Engineer: A methionine on an exposed strand marks our site on the target, a bacterial DUF3168 domain-containing protein. The starting design is a 64-residue minibinder.

Target: MVFFIKAISAAPPLLLHSRGIFILEKIMTNRNKYAAKMALKKQSRFAAGLVSERFPQVAGIVIHMTYYQKGPNPVLMLCTINIFPASYAYFEMDCMIKGCNGGGFDLTSVIADMVSTHKKVKKGDIVCRGKTDTHSSDHASISYDIAIQYNKDRHA

Starting binder: VLKEDYSSNAYVIQNPKFILGGKIFEVKIDSKKGIIPSKFEKSDDPEEKKEVLELARKMRDNFV

Computed backbone of the complex, before any changes:
């Protein structure tokens, strides 16, 4: 099943109407589509399970991320993401470029491989999958530095 | 009596820093207040600030 990230980011307002019972707003033309998008996203996160459930040996994950966005006004974003045992084991990120179709970034296989081999640190790069844009084959990219802290009581 | 559940399933995003138009824009992502500019270099282009805030909201929606 293809996840249409562009359709998920429907309508201009970035409102917090998916947080619990907050029915703050009415993007009325997209109300049913937005609800379906949020349900699919929640379903995907729930299906991934918790870090503590899927990777019981993991005490924490820290990702130092550098996001690069091409264009006439290129953007560089640096941040640190902290992931805990109670977090969902869902390591996908939507593409942030306007008009990117089917794009995004997925670190799931990288993190799963690190855990299966008990690797503590991994650096790498990934490019947005949404390459249907005629301007660039790699219009956005992430450079990552992943550090995993493991529990001492390994289950096996 | 009840089993304690550590209830936050969200990631924590620290120190988002944007570089756009040769300028540095720092924000905080707050679960209650949303996106808070914390350190914006001076810019003659109001669209740069708007773009940074829009990107920060998209970043929050990806992880928080």
């Amino acid at each position: 099943m293809v996840f249409f990230i562009k359709a998920i980011s429907a309508a201009p307002p970035l409102l917090l109407h998916s947080r619990g019972i907050f029915i703050l707003e009415k993007i009325m033309t997209n109300r049913n589509k937005y609800a379906a998008k949020m349900a699919l996203k929640k379903q995907s996160r729930f299906a991934a399970g918790l870090v503590s459930e899927r990777f019981p040996q993991v005490a924490g994950i820290v990702i130092h991320m550098t996001y690069y966005q091409k264009g006439p006004n290129p953007v560089l974003m640096l941040c640190t993401i902290n992931i805990f045992p109670a977090s969902y084991a869902y390591f996908e990120m939507d593409c942030m470029i306007k008009g990117c179709n089917g794009g995004g970034f997925d670190l799931t296989s990288v993190i799963a491989d690190m855990v299966s081999t008990h690797k503590k640190v991994k650096k790498g790069d990934i490019v947005c999958r949404g390459k249907t844009d005629t301007h660039s084959s790699d219009h956005a990219s992430i450079s990552y530095d992943i550090a995993i802290q493991y529990n001492k009581d390994r289950h096996a | 009596v009840l089993k304690e559940d550590y209830s936050s399933n969200a990631y924590v995003i620290q120190n988002p820093k944007f570089i756009l138009g040769g300028k540095i824009f720092e924000v905080k992502i707050d679960s209650k207040k949303g996106i808070i500019p914390s350190k914006f270099e001076k810019s003659d282009d109001p669209e740069e600030k708007k773009e940074v805030l829009e990107l920060a909201r998209k970043m929050r929606d990806n992880f928080v």

Analyst: Every verdict on binding here, like every structure, comes from computation rather than measurement. Each round mutates the parent sequence, the best binder so far, and only improvements carry forward.

Engineer: What does E51Q do in the binder's second helix?

Analyst: Predicted affinity holds about level, so E51 stays. The glutamate grazes target Q69, and glutamine adds only glancing contact with target N73 and V75.

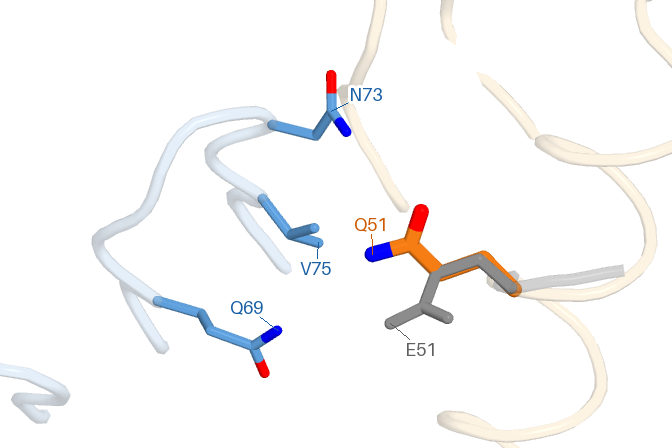
E51Q, with the old side chain gray, the new one orange, and target Q69, N73 and V75 blue. Each close-up shows one of several predicted models, with close polar atoms joined by dashes; the text counts only contacts that most of the models share.

Engineer: And Q14W+N62W, in the first strand and second helix?

Analyst: The pair comes out behind in the prediction. W14 trades hydrogen bonds with target T80 and N82 for packing on C79 and I81, while W62 loses those with target R45 and D94. The binder shifts, perhaps to accommodate the large rings.

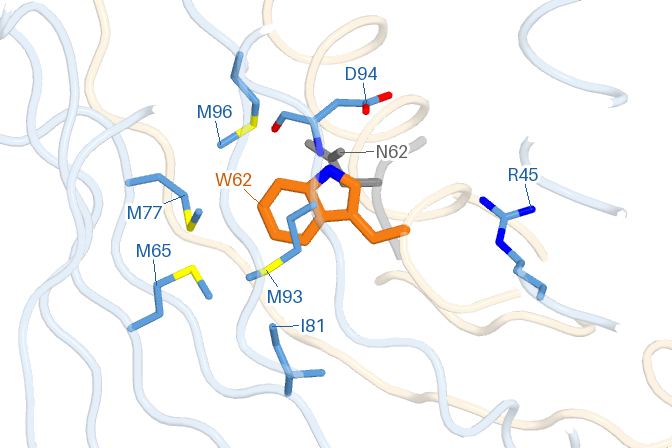
N62W beside target R45, M65, M93, D94 and M96.

Engineer: How about K17A+L55F?

Analyst: Predicted affinity falls. A17 keeps the backbone bond to target L78, and helix residue 55 extends its reach from target V75 to Q69 and M96. These contacts don't explain the loss.

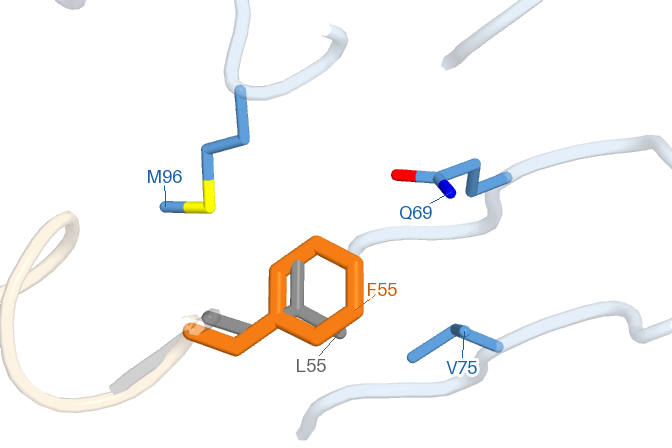
L55F with target Q69, V75 and M96.

Engineer: What happens with Y11P, in the loop before the strand?

Analyst: Predicted affinity rises, and P11 enters the parent sequence. Tyrosine lies against target I81, I83 and S87 and bonds to the backbone of Y88 and Y90, whereas proline keeps only I83. Since contact shrinks, the benefit may come from a stiffer loop.

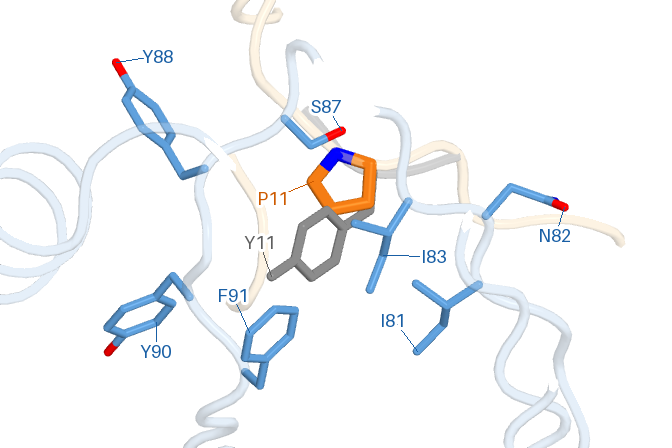
Y11P near target I81, I83, S87, Y88 and Y90.

Engineer: Where does F18R+L55A land?

Analyst: Far behind in the prediction, with no reliable docking. In the parent sequence, F18 rests on target M77, and L55 on target V75 and M96. Adding charge and removing bulk probably both suit this greasy patch poorly, though the round cannot separate them.

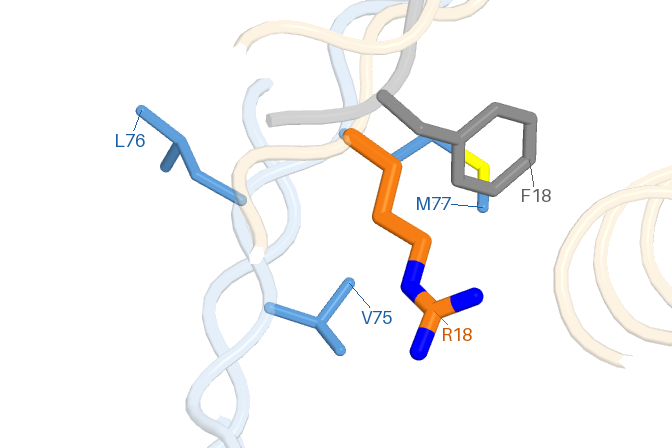
F18R with target V75, L76 and M77.

Engineer: And P16A+D61E?

Analyst: This is expected to enhance affinity, and both are kept. Strand position 16 still skims target L78 and C79. Helix residue E61, like the aspartate, bonds to target Y34 and R45 and touches M38. Binder V12 gains a hydrogen bond to target N82. Removing proline may relax the strand, but neither mutation is tested alone.

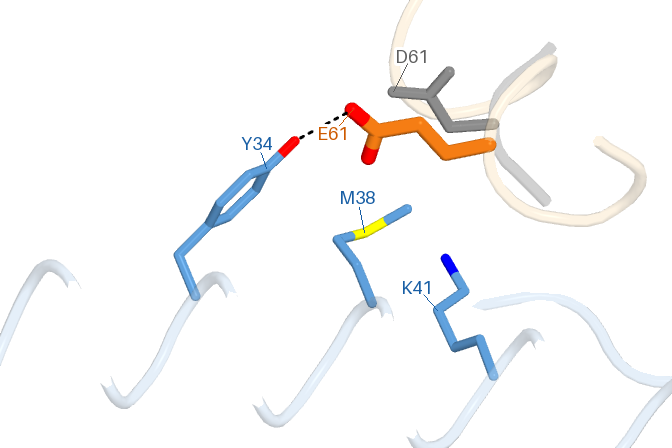
D61E beside target Y34, M38 and K41.

Engineer: What comes of A10S+M59Q?

Analyst: It comes out ahead in the prediction, and both join the parent sequence. Where alanine only brushes target S87, serine nestles against S87 and Y88 and hydrogen-bonds to the Y88 backbone. Helix residue 59 keeps target M77 but exchanges M65 and I81 for M96. The binder resettles, pairing its I13 with target N82 and moving its P11 onto target A86, so the gain may reflect the whole rearrangement.

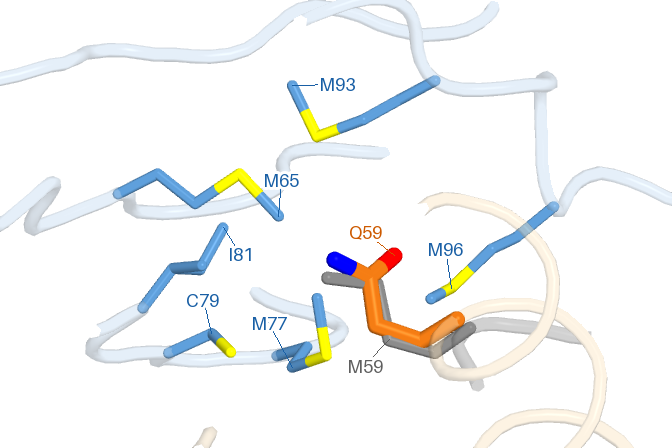
M59Q among target M65, M77, I81 and M96.

Engineer: How does P11Y+F18S fare?

Analyst: Predicted affinity falls sharply, and no dependable complex emerges. The mutations remove proline's fit against target F84 and A86 and phenylalanine's against target M77 and M96. Either loss could be responsible.

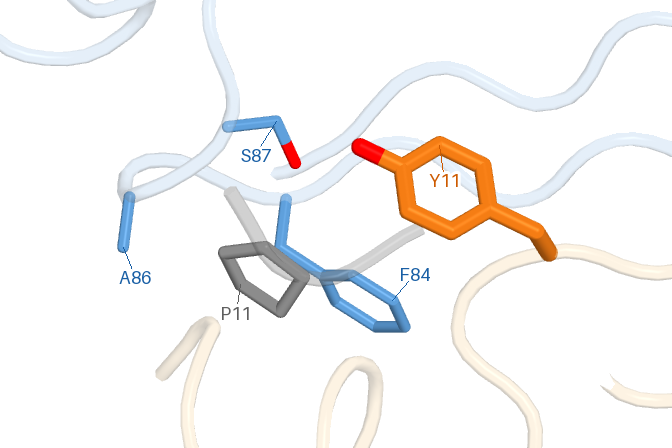
P11Y laid onto the parent's pose, with target F84, A86 and S87.

Engineer: And F18N alone?

Analyst: It is expected to reduce affinity greatly, again leaving the binder's placement uncertain. This isolates F18. A small polar amide presumably cannot replace an aromatic ring against target M77 and M96.

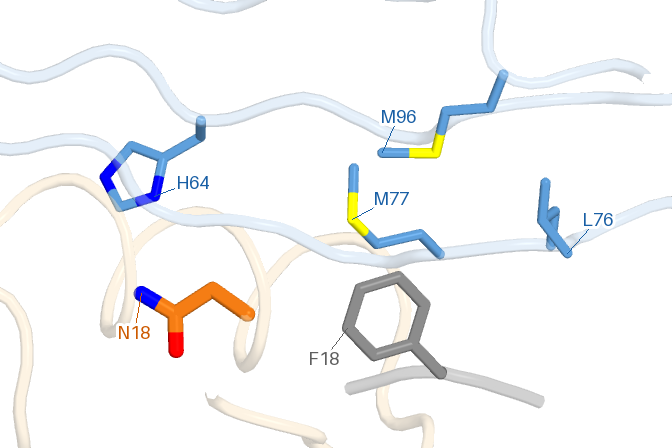
F18N overlaid on the parent's pose, near target L76, M77 and M96.

Engineer: What about Q14L?

Analyst: Predicted affinity falls. Glutamine touches target C79 and I81, leucine only I81, and binder I13 loses a hydrogen bond to target N82. The branched side chain may disturb the strand's fit.

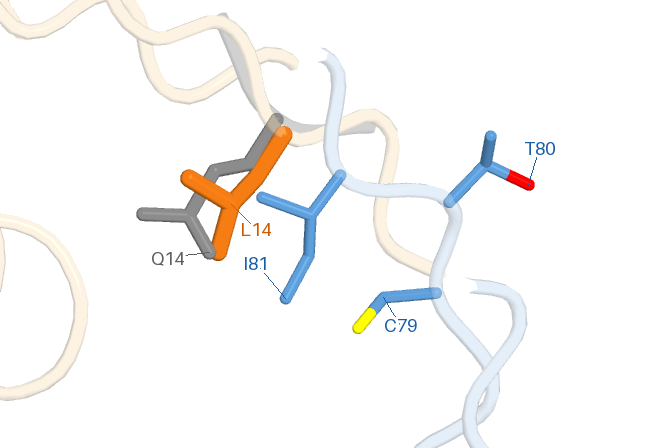
Q14L against target C79, T80 and I81.

Engineer: What does Y6W+N62K do, with one mutation in each helix?

Analyst: It comes out far behind in the prediction. Position 6 goes from grazing target M38 to a backbone bond with target Y88. However, K62 loses asparagine's bonds to target R45 and D94, and binder E61 loses target Y34. Lysine may be unwelcome near the target's positive K41 and R45.

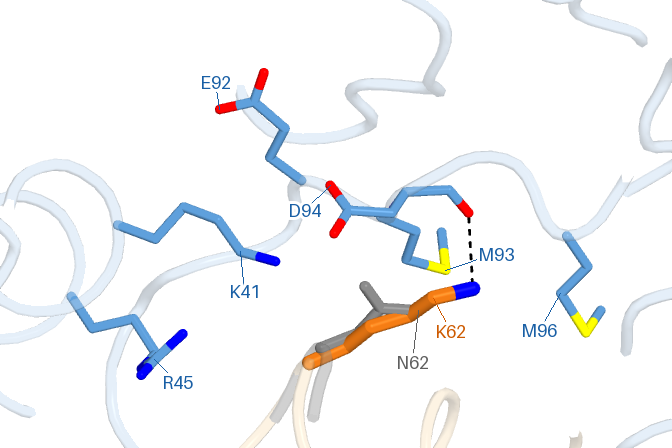
N62K with target K41, R45, M93 and D94.

Engineer: And A16Y+Q59Y?

Analyst: Predicted affinity falls steeply. Both positions keep their target partners, M77 and C79 for 16, and M77 and M96 for 59. Yet binder I13 loses a bond to target N82, and binder Q14 leaves target C79, suggesting that the added bulk crowds the strand.

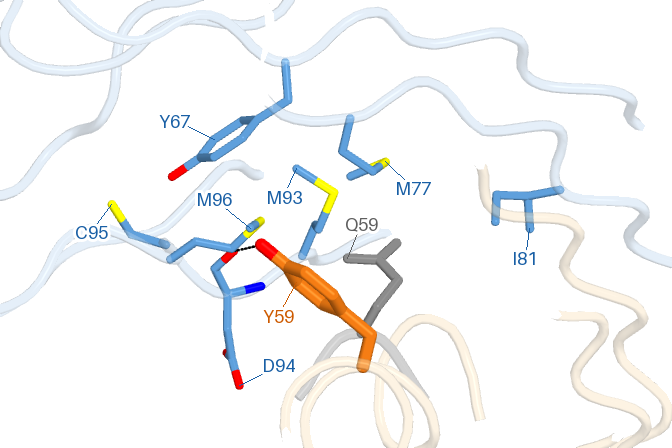
Q59Y among target Y67, M77, I81 and M96.

Engineer: How does Q59M+N62D compare?

Analyst: It is expected to reduce affinity. M59 leaves target M96 for C79 and I81, and the binder's loop slips back toward its earlier contacts, with S10 releasing target Y88. D62 gains a salt bridge to target K41 but loses the R45 bond and sits near the negative D94, which may offset the attraction.

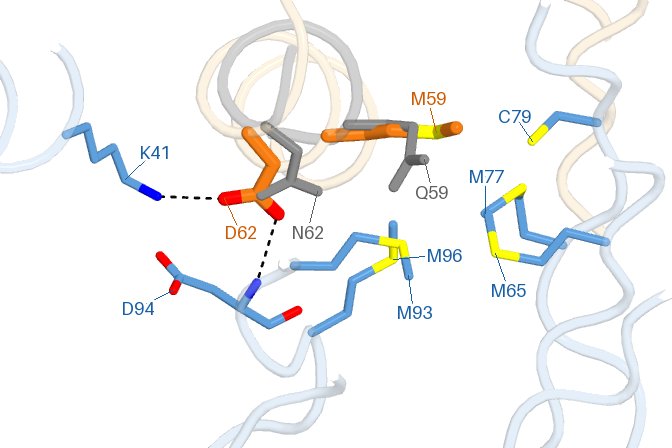
Q59M+N62D with target K41, M77, C79, M93 and D94.

Engineer: What about E61M?

Analyst: Predicted affinity is essentially unchanged, so E61 stays. Methionine gives up target Y34 and M38 but retains the backbone bond to R45. Those side-chain contacts therefore seem dispensable.

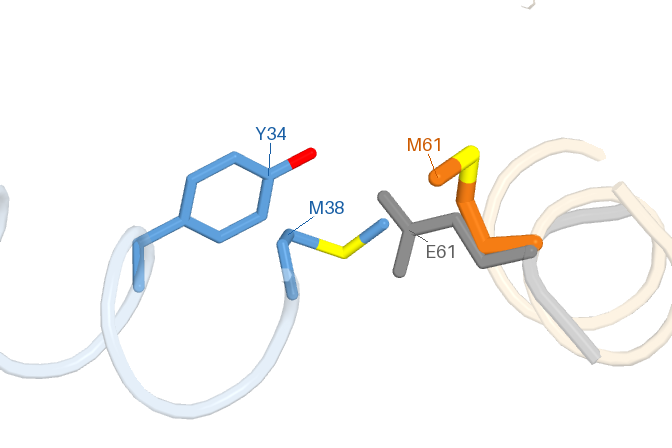
E61M beside target Y34 and M38.

Engineer: And A16G+F18M?

Analyst: The pair lands far behind in the prediction, without a trustworthy bound arrangement. Glycine removes the methyl group facing target M77 and C79 and may loosen the strand. Methionine is hydrophobic but lacks the flat ring that covers target M77 and M96.

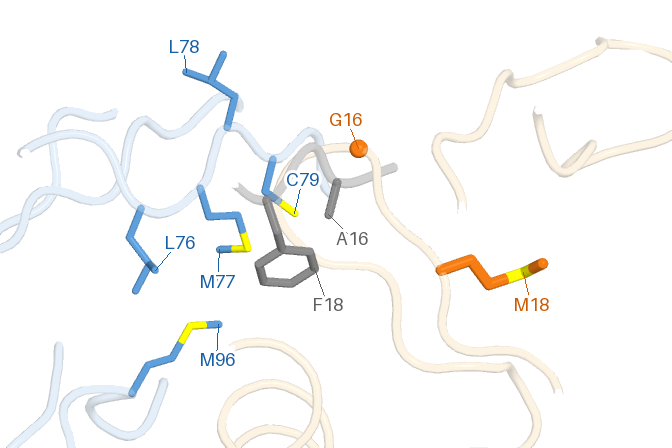
A16G+F18M placed on the parent's pose, with target M77, C79 and M96.

Engineer: What follows from N15L+Q59I?

Analyst: A large fall in predicted affinity. Strand residue 15 loses its backbone pairing with target T80, although I59 still meets target M77 and M96. The binder shifts, and its S10 leaves target Y88. Either new side chain could be upsetting the alignment.

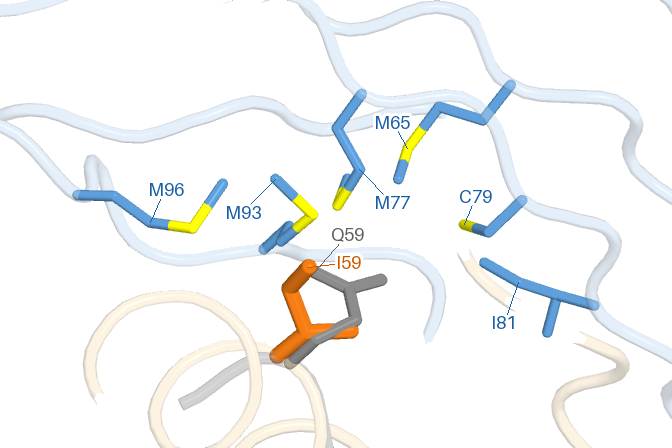
Q59I among target M65, M77, I81 and M96.

Engineer: And F18L+F63L?

Analyst: This is expected to reduce affinity markedly. L18 keeps target M77 but loses M96. Near the binder's end, F63 lies against target I81 and M93, whereas L63 merely grazes target R45. Leucine seems too small at one or both positions.

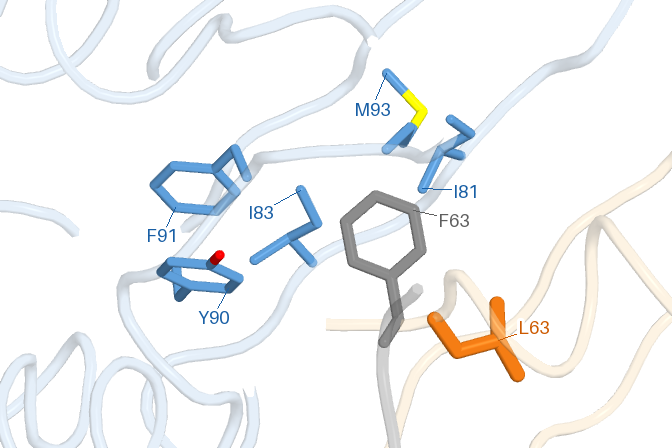
F63L near target I81, I83, F91 and M93.

Engineer: Which design is best overall?

Analyst: The one carrying A10S+Y11P+P16A+M59Q+D61E, which comes out far ahead of the start in the prediction and has a confidently modelled interface.

Final binder: VLKEDYSSNSPVIQNAKFILGGKIFEVKIDSKKGIIPSKFEKSDDPEEKKEVLELARKQRENFV

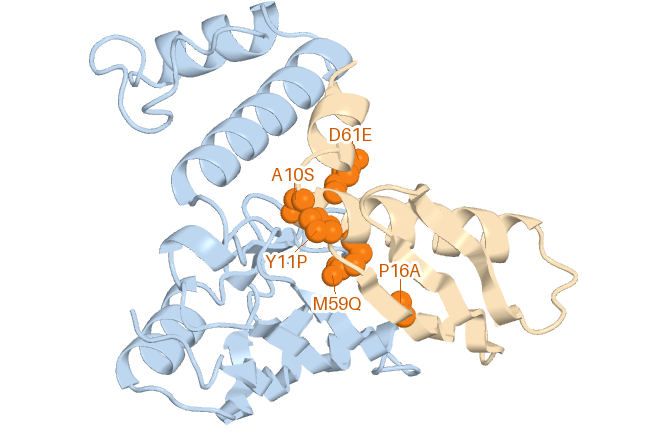
The final complex, with the target pale blue, the binder pale orange, and side chains that differ from the start as orange spheres.

Engineer: So what does this target want from a binder?

Analyst: The predictions favor a strand that pairs its backbone at I13, N15, K17 and I19 with target N82, T80, L78 and L76. Beside it, they favor aromatic cover for the target's methionines: F18 on M77 and M96 most clearly, and probably F63 on M93, with binder L55 adding hydrophobic contact.

In the binder's loop they prefer proline at 11. Evidence from paired mutations also supports a small hydrogen-bonding serine at 10, alanine at 16, and neutral amides at 59 and 62. Glutamine beats leucine at 14, while 51 and 61 tolerate some change.

The modelled results argue against replacing F18, adding bulky rings at the strand and helix positions facing the target, and probably placing a charge at 62. Hydrophobic as the site is, a greasier side chain need not improve predicted affinity, and several losses accompany disrupted backbone hydrogen bonds.